# Edits to a nanobody against a Streptomyces Fic family toxin

The target was the toxin component of a Fic family toxin-antitoxin system from Streptomyces.

Target sequence: MELPQLLTVAETLPRDPQIDDLGILTAACDRAFAVALEREVYPTLRYKAAALLEQLARHDALEHSNLQFAWLAVCEFARLNGYRLDAEPKDARDLVVGIRAYEVDVRDAARAISSWWEPVG

Starting nanobody, numbered sequentially along the chain: QLQLVETGGGLVKPGGSLRLSCVVSGFAILIYTMAWVRQAPGKELEWVSSINSFDEDTYYEDSVKGRFTISTDNAKNTLYLQMSSLKPEDTAVYYCARAKGDPNDYDYWGQGTQVTVSS

Modelled complex:
């Protein structure tokens, strides 16, 4: 997932939130695909999804709807890679809220995402 | 088989109160932004209120602020509009709708419920 695809997700949001900080969106993409010491920091798609979700949930890029945006962005990330997140709506929201509150870290998020990770088709 | 069903409309005197309900099936209202939209006789559709339950954000049209309260019961998948201090200009058909991007852009609607405020 790259910045243009995140911008497309933001454009789907009701009440058209302004983008307050493009740097947060760019950082979220760069984090998910980060390479350090010649290795991918997040080596699986599900771990990359967790890193993306954590960045967007903890850092308000938009004027409003940042938690809804964070979840929709991760759903789109999965879709672009041939997967869907089969999560109960309450569990999805509890994950995102827990990340924002610093009660859930990227490893816990990856575990939850992995439990919902289903191939499309 | 998406379905939105409004209830709770009726005839009420000025200053009175009503609570509208919208029972939703086919999708979870928790993950979408939901809205109440109204249409008075001979008038265009007017947005009234929206709720994003994911972020816990509510929004109101200026003329209803302080008088109307939007809420949800996510366990029952039901949207509410508590209306108080009702005025004759609130007379309209009230629709429950799912918001889709731009303002006044909605992809699913209920059949509407009539609210009449008259002496």
């Amino acid at each position: 997932m790259e910045l243009p695809q995140l911008l497309t997700v933001a454009e789907t949001l009701p009440r058209d939130p302004q983008i307050d900080d493009l740097g947060i969106l760019t950082a979220a993409c760069d984090r998910a695909f980060a390479v350090a010491l010649e290795r991918e920091v997040y080596p699986t798609l599900r771990y990359k999804a967790a890193a993306l979700l954590e960045q967007l949930a903890r850092h308000d890029a938009l004027e409003h709807s940042n938690l809804q945006f964070a979840w929709l962005a991760v759903c789109e990330f999965a879709r672009l890679n041939g997967y869907r997140l089969d999560a109960e709506p309450k569990d999805a929201r509890d994950l995102v809220v827990g990340i924002r509150a610093y009660e859930v870290d990227v490893r816990d998020a990856a575990r939850a995402i992995s439990s919902w990770w289903e191939p499309v088709g | 088989q998406l379905q939105l069903v409004e209830t709770g409309g009726g005839l009420v005197k000025p200053g009175g109160s009503l609570r509208l309900s919208c029972v939703v099936s086919g999708f979870a209202i928790l993950i979408y932004t939901m809205a109440w939209v109204r249409q008075a006789p001979g008038k265009e559709l007017e947005w009234v209120s929206s709720i994003n339950s994911f972020d816990e954000d509510t929004y109101y049209e200026d003329s209803v602020k302080g008088r109307f309260t939007i809420s949800t019961d996510n366990a029952k998948n039901t949207l509410y509009l508590q209306m108080s201090s009702l005025k004759p200009e609130d007379t309209a058909v009230y629709y429950c709708a799912r918001a889709k991007g731009d303002p006044n852009d909605y992809d699913y609607w209920g059949q509407g419920t009539q609210v009449t405020v008259s002496s």

All structures and outcomes here were predicted rather than measured, and real binding may differ.

## Trial 1: Asp55→Glu, Pro103→Glu

Computed binding went down with Asp55→Glu in CDR2 and Pro103→Glu in CDR3. In the parent, here the starting design, binder Asp55 hydrogen-bonded to the backbone of target Asn66, Leu67 and Gln68. The longer glutamate lost the Asn66 bond, suggesting a poorer fit against this helix. Binder position 103 had no lasting contact in either form.

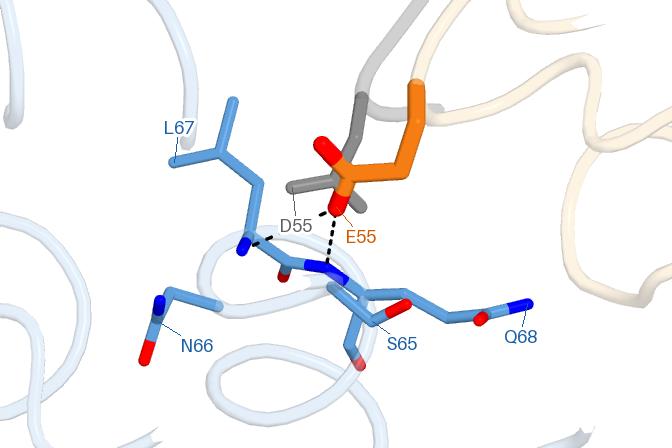
Asp55→Glu, with the old side chain gray, the new one orange and target Ser65, Asn66, Leu67 and Gln68 blue. The close-ups each come from a single predicted structure, whose polar contacts are dashed; only those that persist from model to model count as bonds in the text.

## Trial 2: Ser53→Ala, Asp55→Glu

The CDR2 pair Ser53→Ala and Asp55→Glu was inferior to the parent by the score. Glutamate again missed the backbone of target Asn66. Binder residue 53 also gave up its backbone hydrogen bond to target Arg93, which it now only grazed.

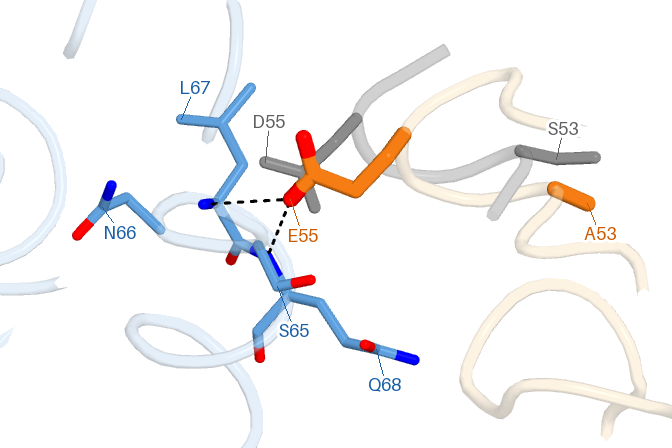
Asp55→Glu and Ser53→Ala with target Ser65 through Gln68.

## Trial 3: Asn52→Thr

Asn52→Thr alone, in CDR2, sent computed binding down. The asparagine had hydrogen-bonded to target Ser65, whereas threonine simply rested against target Gln68. The shorter, branched side chain probably could not reach the serine.

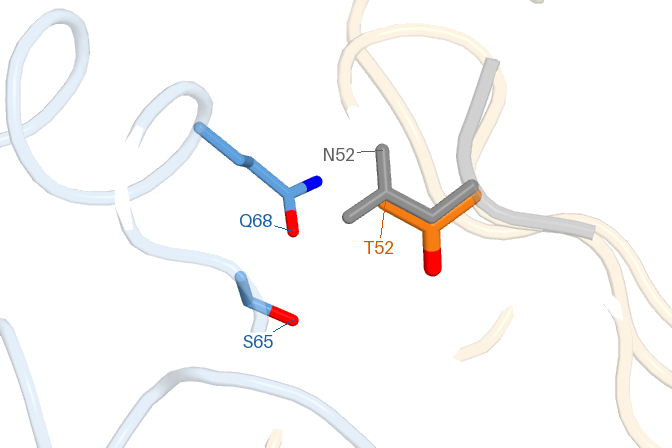
Asn52→Thr with target Ser65 and Gln68.

## Trial 4: Ile31→Tyr, Thr33→Asp, Ser53→Ala, Pro103→Glu

Combining Ile31→Tyr, Thr33→Asp, Ser53→Ala and Pro103→Glu gave a design far inferior by the score. In CDR1, Tyr31 gained a hydrogen bond to target Trp71, and Asp33 a salt bridge to target Arg15. However, binder Asn52 lost its bond to target Ser65, and binder Ala99 left target Pro14. The new polar contacts may have come at the expense of the surrounding fit.

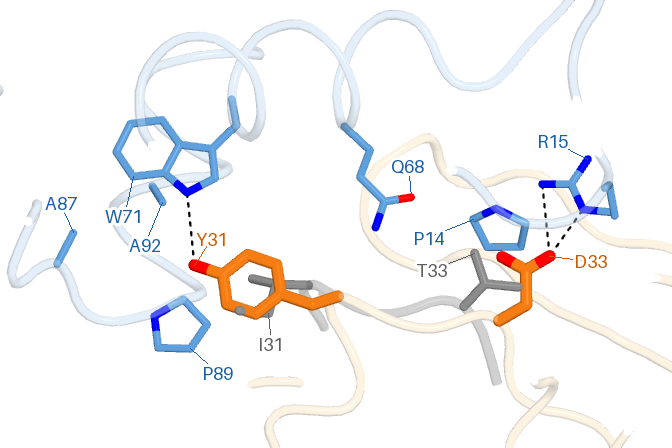
Ile31→Tyr and Thr33→Asp with target residues including Pro14, Arg15 and Trp71.

## Trial 5: Asp55→Glu

With Asp55→Glu on its own, computed binding went down. The bond to the target Asn66 backbone disappeared, as did those from binder Asn52 to target Ser65 and binder Ser53 to target Arg93. Since the charge was unchanged, the extra methylene probably displaced the carboxylate and disturbed its neighbours.

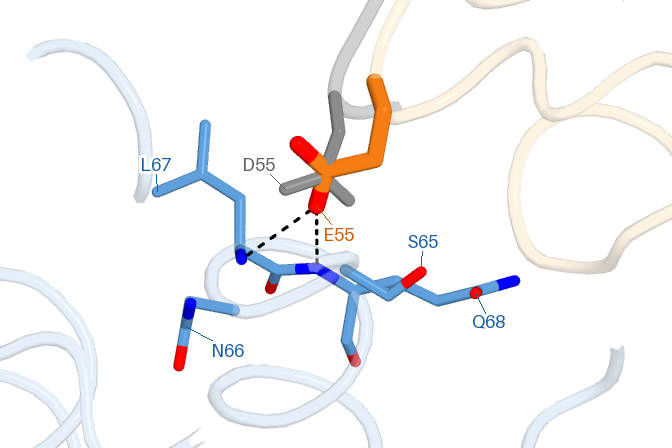
Asp55→Glu beside target Ser65 through Gln68.

## Trial 6: Ser50→Ile, Phe54→Leu, Asp55→Asn, Gly101→Ala

Computed binding went down sharply after Ser50→Ile, Phe54→Leu, Asp55→Asn and Gly101→Ala. The variant could not be placed reliably on the target. In the parent, Phe54 lay among target Leu67, Gln68, Trp71, Arg93 and Val96. Leucine might underfill that pocket, and neutral Asn55 might suit the helix backbone less well, but neither edit was isolated.

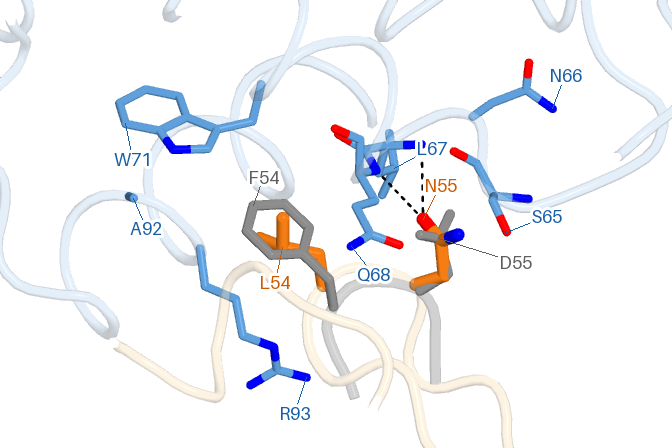
Phe54→Leu and Asp55→Asn with target residues including Leu67, Gln68, Trp71 and Arg93.

## Trial 7: Ile31→Tyr, Asn52→His, Glu56→Gln, Tyr59→Gln

The variant carrying Ile31→Tyr, Asn52→His, Glu56→Gln and Tyr59→Gln was far inferior by the score. Its position on the target was uncertain, leaving the cause unresolved. Every replaced residue had made contact: Ile31 with target Gln68 and Pro89, Asn52 with target Ser65, Glu56 with target Arg93, and Tyr59 with target Arg15.

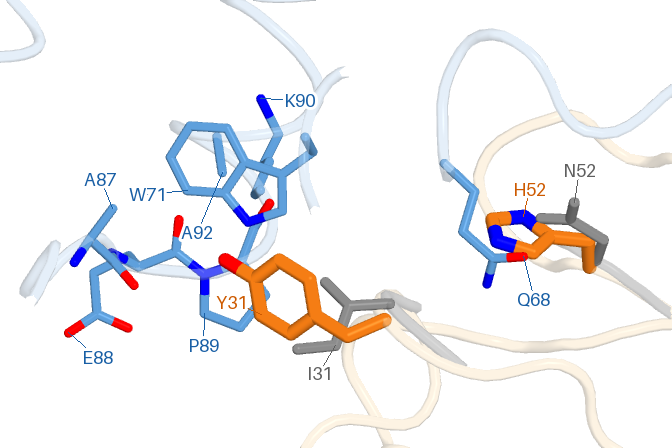
Ile31→Tyr and Asn52→His laid onto the parent's pose, with target residues including Gln68, Trp71 and Pro89.

## Trial 8: Leu30→Gln, Ile31→Val, Tyr32→His, Tyr59→Glu

Together, Leu30→Gln, Ile31→Val, Tyr32→His and Tyr59→Glu drove computed binding far down. No dependable complex emerged. Binder Leu30 had lain against target Pro89, Lys90 and Arg93, with binder Ile31 sharing the proline. Smaller or more polar replacements may have covered these aliphatic surfaces poorly.

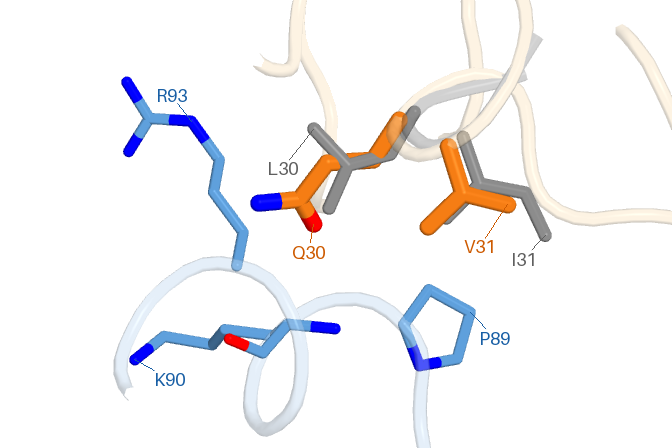
Leu30→Gln and Ile31→Val with target Pro89, Lys90 and Arg93.

## Trial 9: Ile31→Phe, Asp55→Glu

Ile31→Phe with Asp55→Glu proved far inferior by the score. The parent's contacts with target Pro89 and the Asn66 to Gln68 backbone gave way to an uncertain arrangement. Because Asp55→Glu alone had cost less, the larger ring probably added to the penalty in this combination.

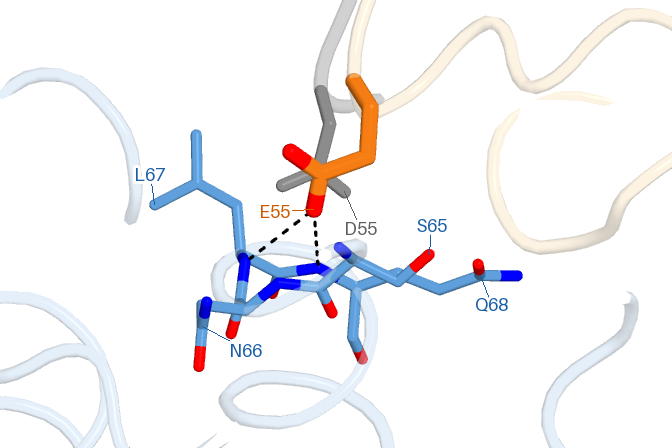
Asp55→Glu with target Ser65, Asn66, Leu67 and Gln68.

## Trial 10: Glu56→Tyr

After the single CDR2 edit Glu56→Tyr, computed binding went down. Tyrosine stayed against target Arg93 but exchanged the salt bridge for a hydrogen bond. A bulky side chain without a compensating negative charge may be awkward beside this arginine.

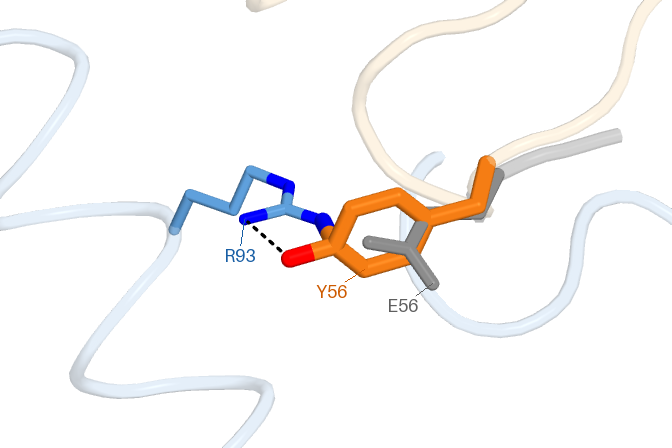
Glu56→Tyr with target Arg93.

## Trial 11: Ser50→Thr, Asp55→Asn, Glu56→Arg, Asp57→Tyr

By the score, the set Ser50→Thr, Asp55→Asn, Glu56→Arg and Asp57→Tyr was far inferior to the parent. Its contacts could not be assigned with confidence. The edits stripped CDR2 of its acidic run, plausibly weakening the bonds to the target helix and setting a positive charge against target Arg93.

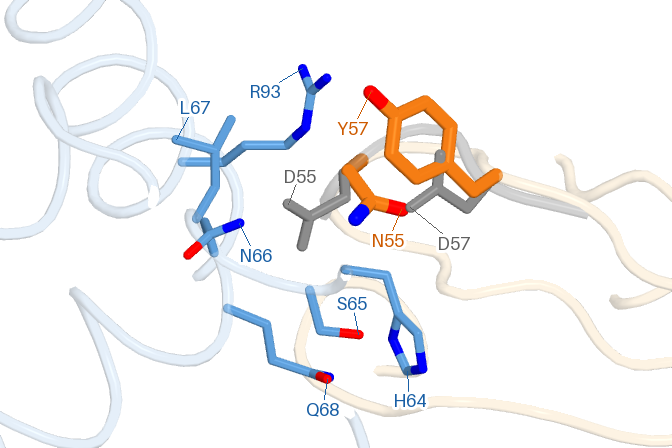
Asp55→Asn and Asp57→Tyr laid onto the parent's pose, with target His64 through Gln68 and Arg93.

## Trial 12: Ile31→Phe, Thr33→Asp, Ser53→Ala, Pro103→Glu

Ile31→Phe, Thr33→Asp, Ser53→Ala and Pro103→Glu brought computed binding down. Binder Phe31 retained the isoleucine's contacts and also reached target Trp71 and Ala92, while the other edited positions interacted as before. The contacts did not explain the decline.

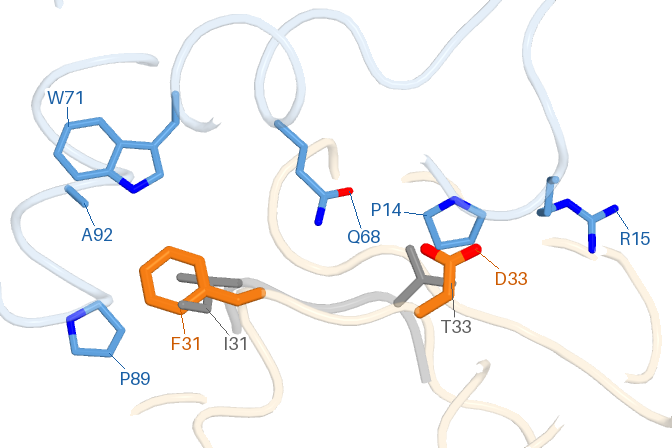
Ile31→Phe and Thr33→Asp with target residues including Pro14, Trp71, Pro89 and Ala92.

## Trial 13: Tyr32→Lys, Asn52→Asp, Asp55→Ser, Glu56→Lys

With Tyr32→Lys, Asn52→Asp, Asp55→Ser and Glu56→Lys, computed binding went down steeply. No trustworthy placement was found. Serine may have been too short to replace binder Asp55 at the target backbone, and binder Lys56 may have repelled target Arg93, formerly a salt-bridge partner.

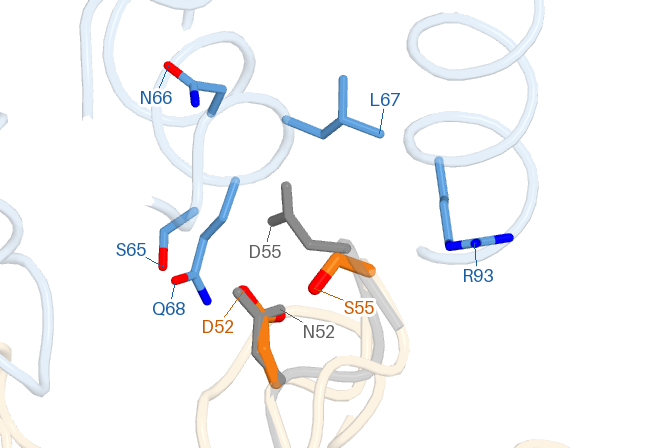
Asp55→Ser and Asn52→Asp laid onto the parent's pose, with target Ser65 through Gln68 and Arg93.

## Trial 14: Lys100→Thr

Lys100→Thr in CDR3 was superior by the score, and the variant replaced the starting design as parent. Lysine had only brushed target Pro14, and threonine lightly touched target Thr12 and Pro14. Binder Gly101 lost its backbone hydrogen bond to target Arg15, so the contacts offered no clear explanation. Removing a positive charge in the vicinity of that arginine may have helped.

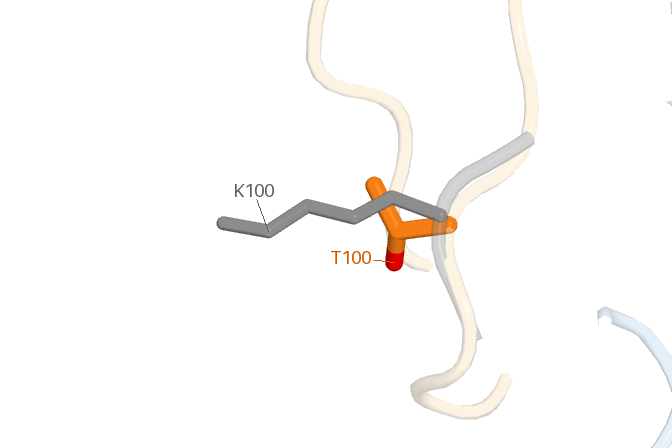
Lys100→Thr, with no target residue near enough to be drawn.

## Trial 15: Glu56→Tyr

On the new parent, Glu56→Tyr was far inferior by the score. The ring leaned on target Arg93, this time with no hydrogen bond to replace the salt bridge. Bulk without any polar compensation might account for the larger penalty than in trial 10.

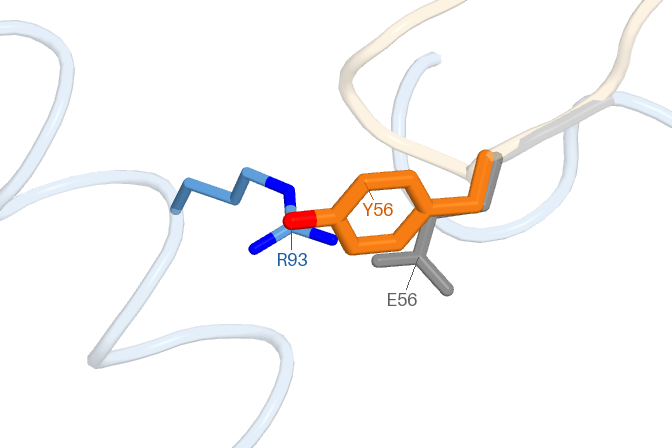
Glu56→Tyr beside target Arg93.

## Trial 16: Thr33→Asn, Ala99→Arg

Computed binding went down when Thr33→Asn was paired with Ala99→Arg. Both positions remained against target Pro14, and binder Asn33 added a hydrogen bond to target Gln68. Binder Arg99, however, came close to target Arg15, and repulsion between them may have outweighed that gain.

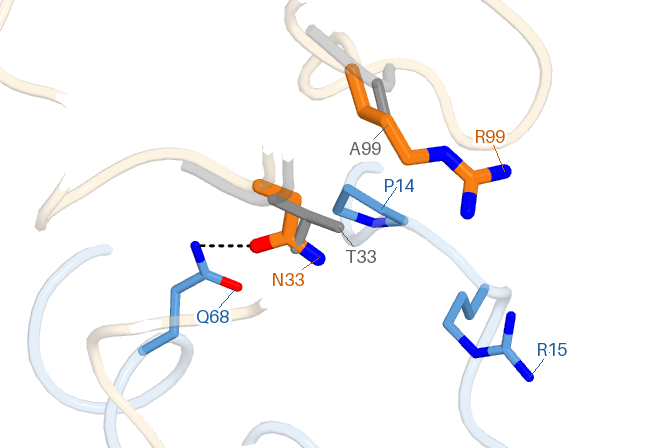
Thr33→Asn and Ala99→Arg with target Pro14, Arg15 and Gln68.

## Trial 17: Ala28→Ser, Ser53→Ala

Computed binding went up with Ala28→Ser and Ser53→Ala, and both were carried forward. Residue 28 in CDR1 still touched target Pro89, and binder residue 53 kept its bond to target Arg93, a backbone interaction needing no hydroxyl. The only contact change was a lost hydrogen bond between binder Asn52 and target Gln68, which left the gain unexplained.

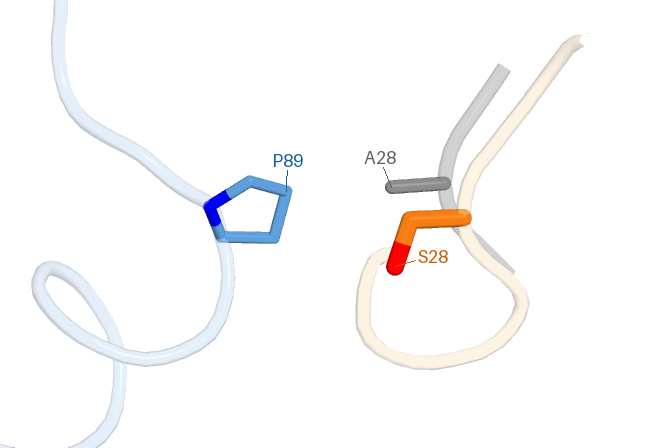
Ala28→Ser with target Pro89.

## Trial 18: Ile29→Val, Ala53→Ser, Glu56→Gly, Asp102→Gly

The combination of Ile29→Val, Ala53→Ser, Glu56→Gly and Asp102→Gly was superior by the score and became the parent. Binder Gly56 gave up the salt bridge to target Arg93, while binder positions 29 and 102 still had no lasting contact. Elsewhere, binder Ile31 reached target Trp71, and binder Thr33 and Asn52 gained hydrogen bonds to target Gln68. A more flexible CDR2 may have allowed closer seating, although no single edit could be credited.

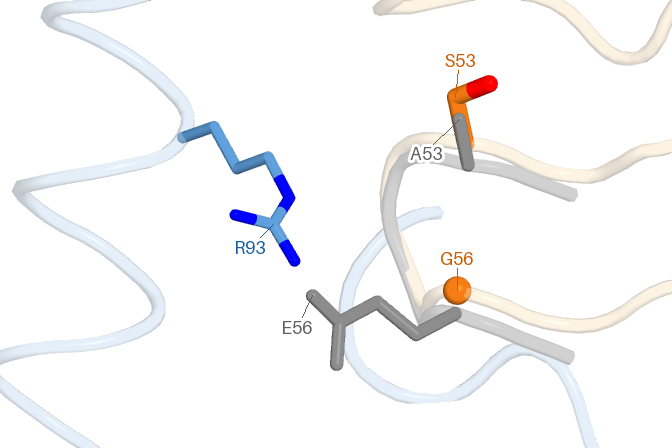
Ala53→Ser and Glu56→Gly with target Arg93.

## Trial 19: Ile31→Tyr, Thr33→Asp, Thr100→Lys, Pro103→Glu

Ile31→Tyr, Thr33→Asp, Thr100→Lys and Pro103→Glu took computed binding far down. Binder Tyr31 added contact with target Ala92, and binder Asp33 traded the hydrogen bond to target Gln68 for a salt bridge to target Arg15. Binder Leu30, Trp47 and Gly101 lost their contacts with target Arg93, Arg15 and Thr12, respectively. These scattered losses suggested a shifted interface, and reversing the favorable edit of trial 14 may have contributed.

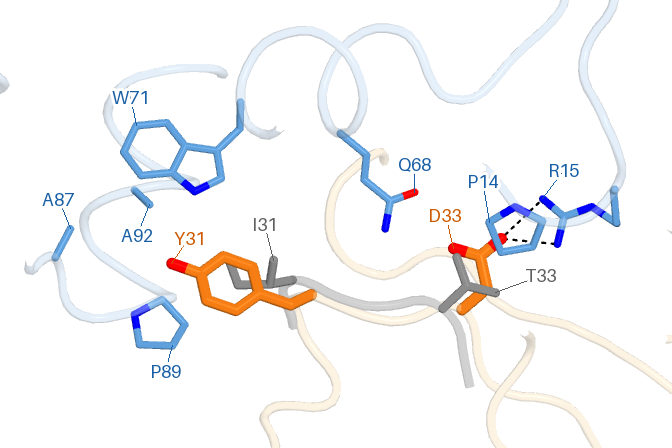
Ile31→Tyr and Thr33→Asp with target residues including Arg15, Gln68, Trp71 and Ala92.

## The final design

The best design came from trial 18 and was far superior to the start by the score, with a confidently predicted interface. It carried Ala28→Ser, Ile29→Val, Glu56→Gly, Lys100→Thr and Asp102→Gly, position 53 having returned to serine.

Final sequence: QLQLVETGGGLVKPGGSLRLSCVVSGFSVLIYTMAWVRQAPGKELEWVSSINSFDGDTYYEDSVKGRFTISTDNAKNTLYLQMSSLKPEDTAVYYCARATGGPNDYDYWGQGTQVTVSS

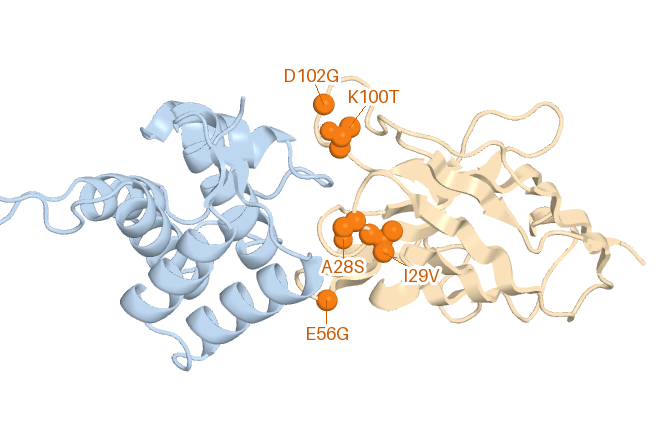
The whole final complex, with the target pale blue, the binder pale orange and side chains that differ from the start as orange spheres.

## What the predictions favored

The predictions favored keeping the core of CDR2. Aromatic Phe54 filled the site formed by target Leu67, Gln68, Trp71, Ala92, Arg93 and Val96, although it was never edited alone. The short carboxylate of binder Asp55 met the target backbone from Asn66 to Gln68, and the amide of binder Asn52 reached target Ser65 and Gln68. Even the modest edits Asp55→Glu and Asn52→Thr lowered computed binding.

In CDR1, the preferred design held aliphatic Leu30 and Ile31 against target Pro89, and small, polar Thr33 between target Pro14 and Gln68. Framework Trp47 and CDR2 Tyr59 offered aromatic surfaces to target Arg15. CDR3 did best with small, uncharged residues: Ala99 against target Pro14, Thr100 beside it, and Gly101 bonded to the backbone of target Thr12.

The predictions disfavored tyrosine at binder position 56, where the salt bridge was nonetheless dispensable in the glycine-bearing design. They also disfavored lysine at binder position 100 and, less certainly, arginine at 99. Designs with an aromatic residue at binder position 31 or aspartate at 33 were always inferior by the score, though these edits were tested only in combination. Their added contacts did not translate into better computed binding, so the results favored preserving the existing fit around target Gln68.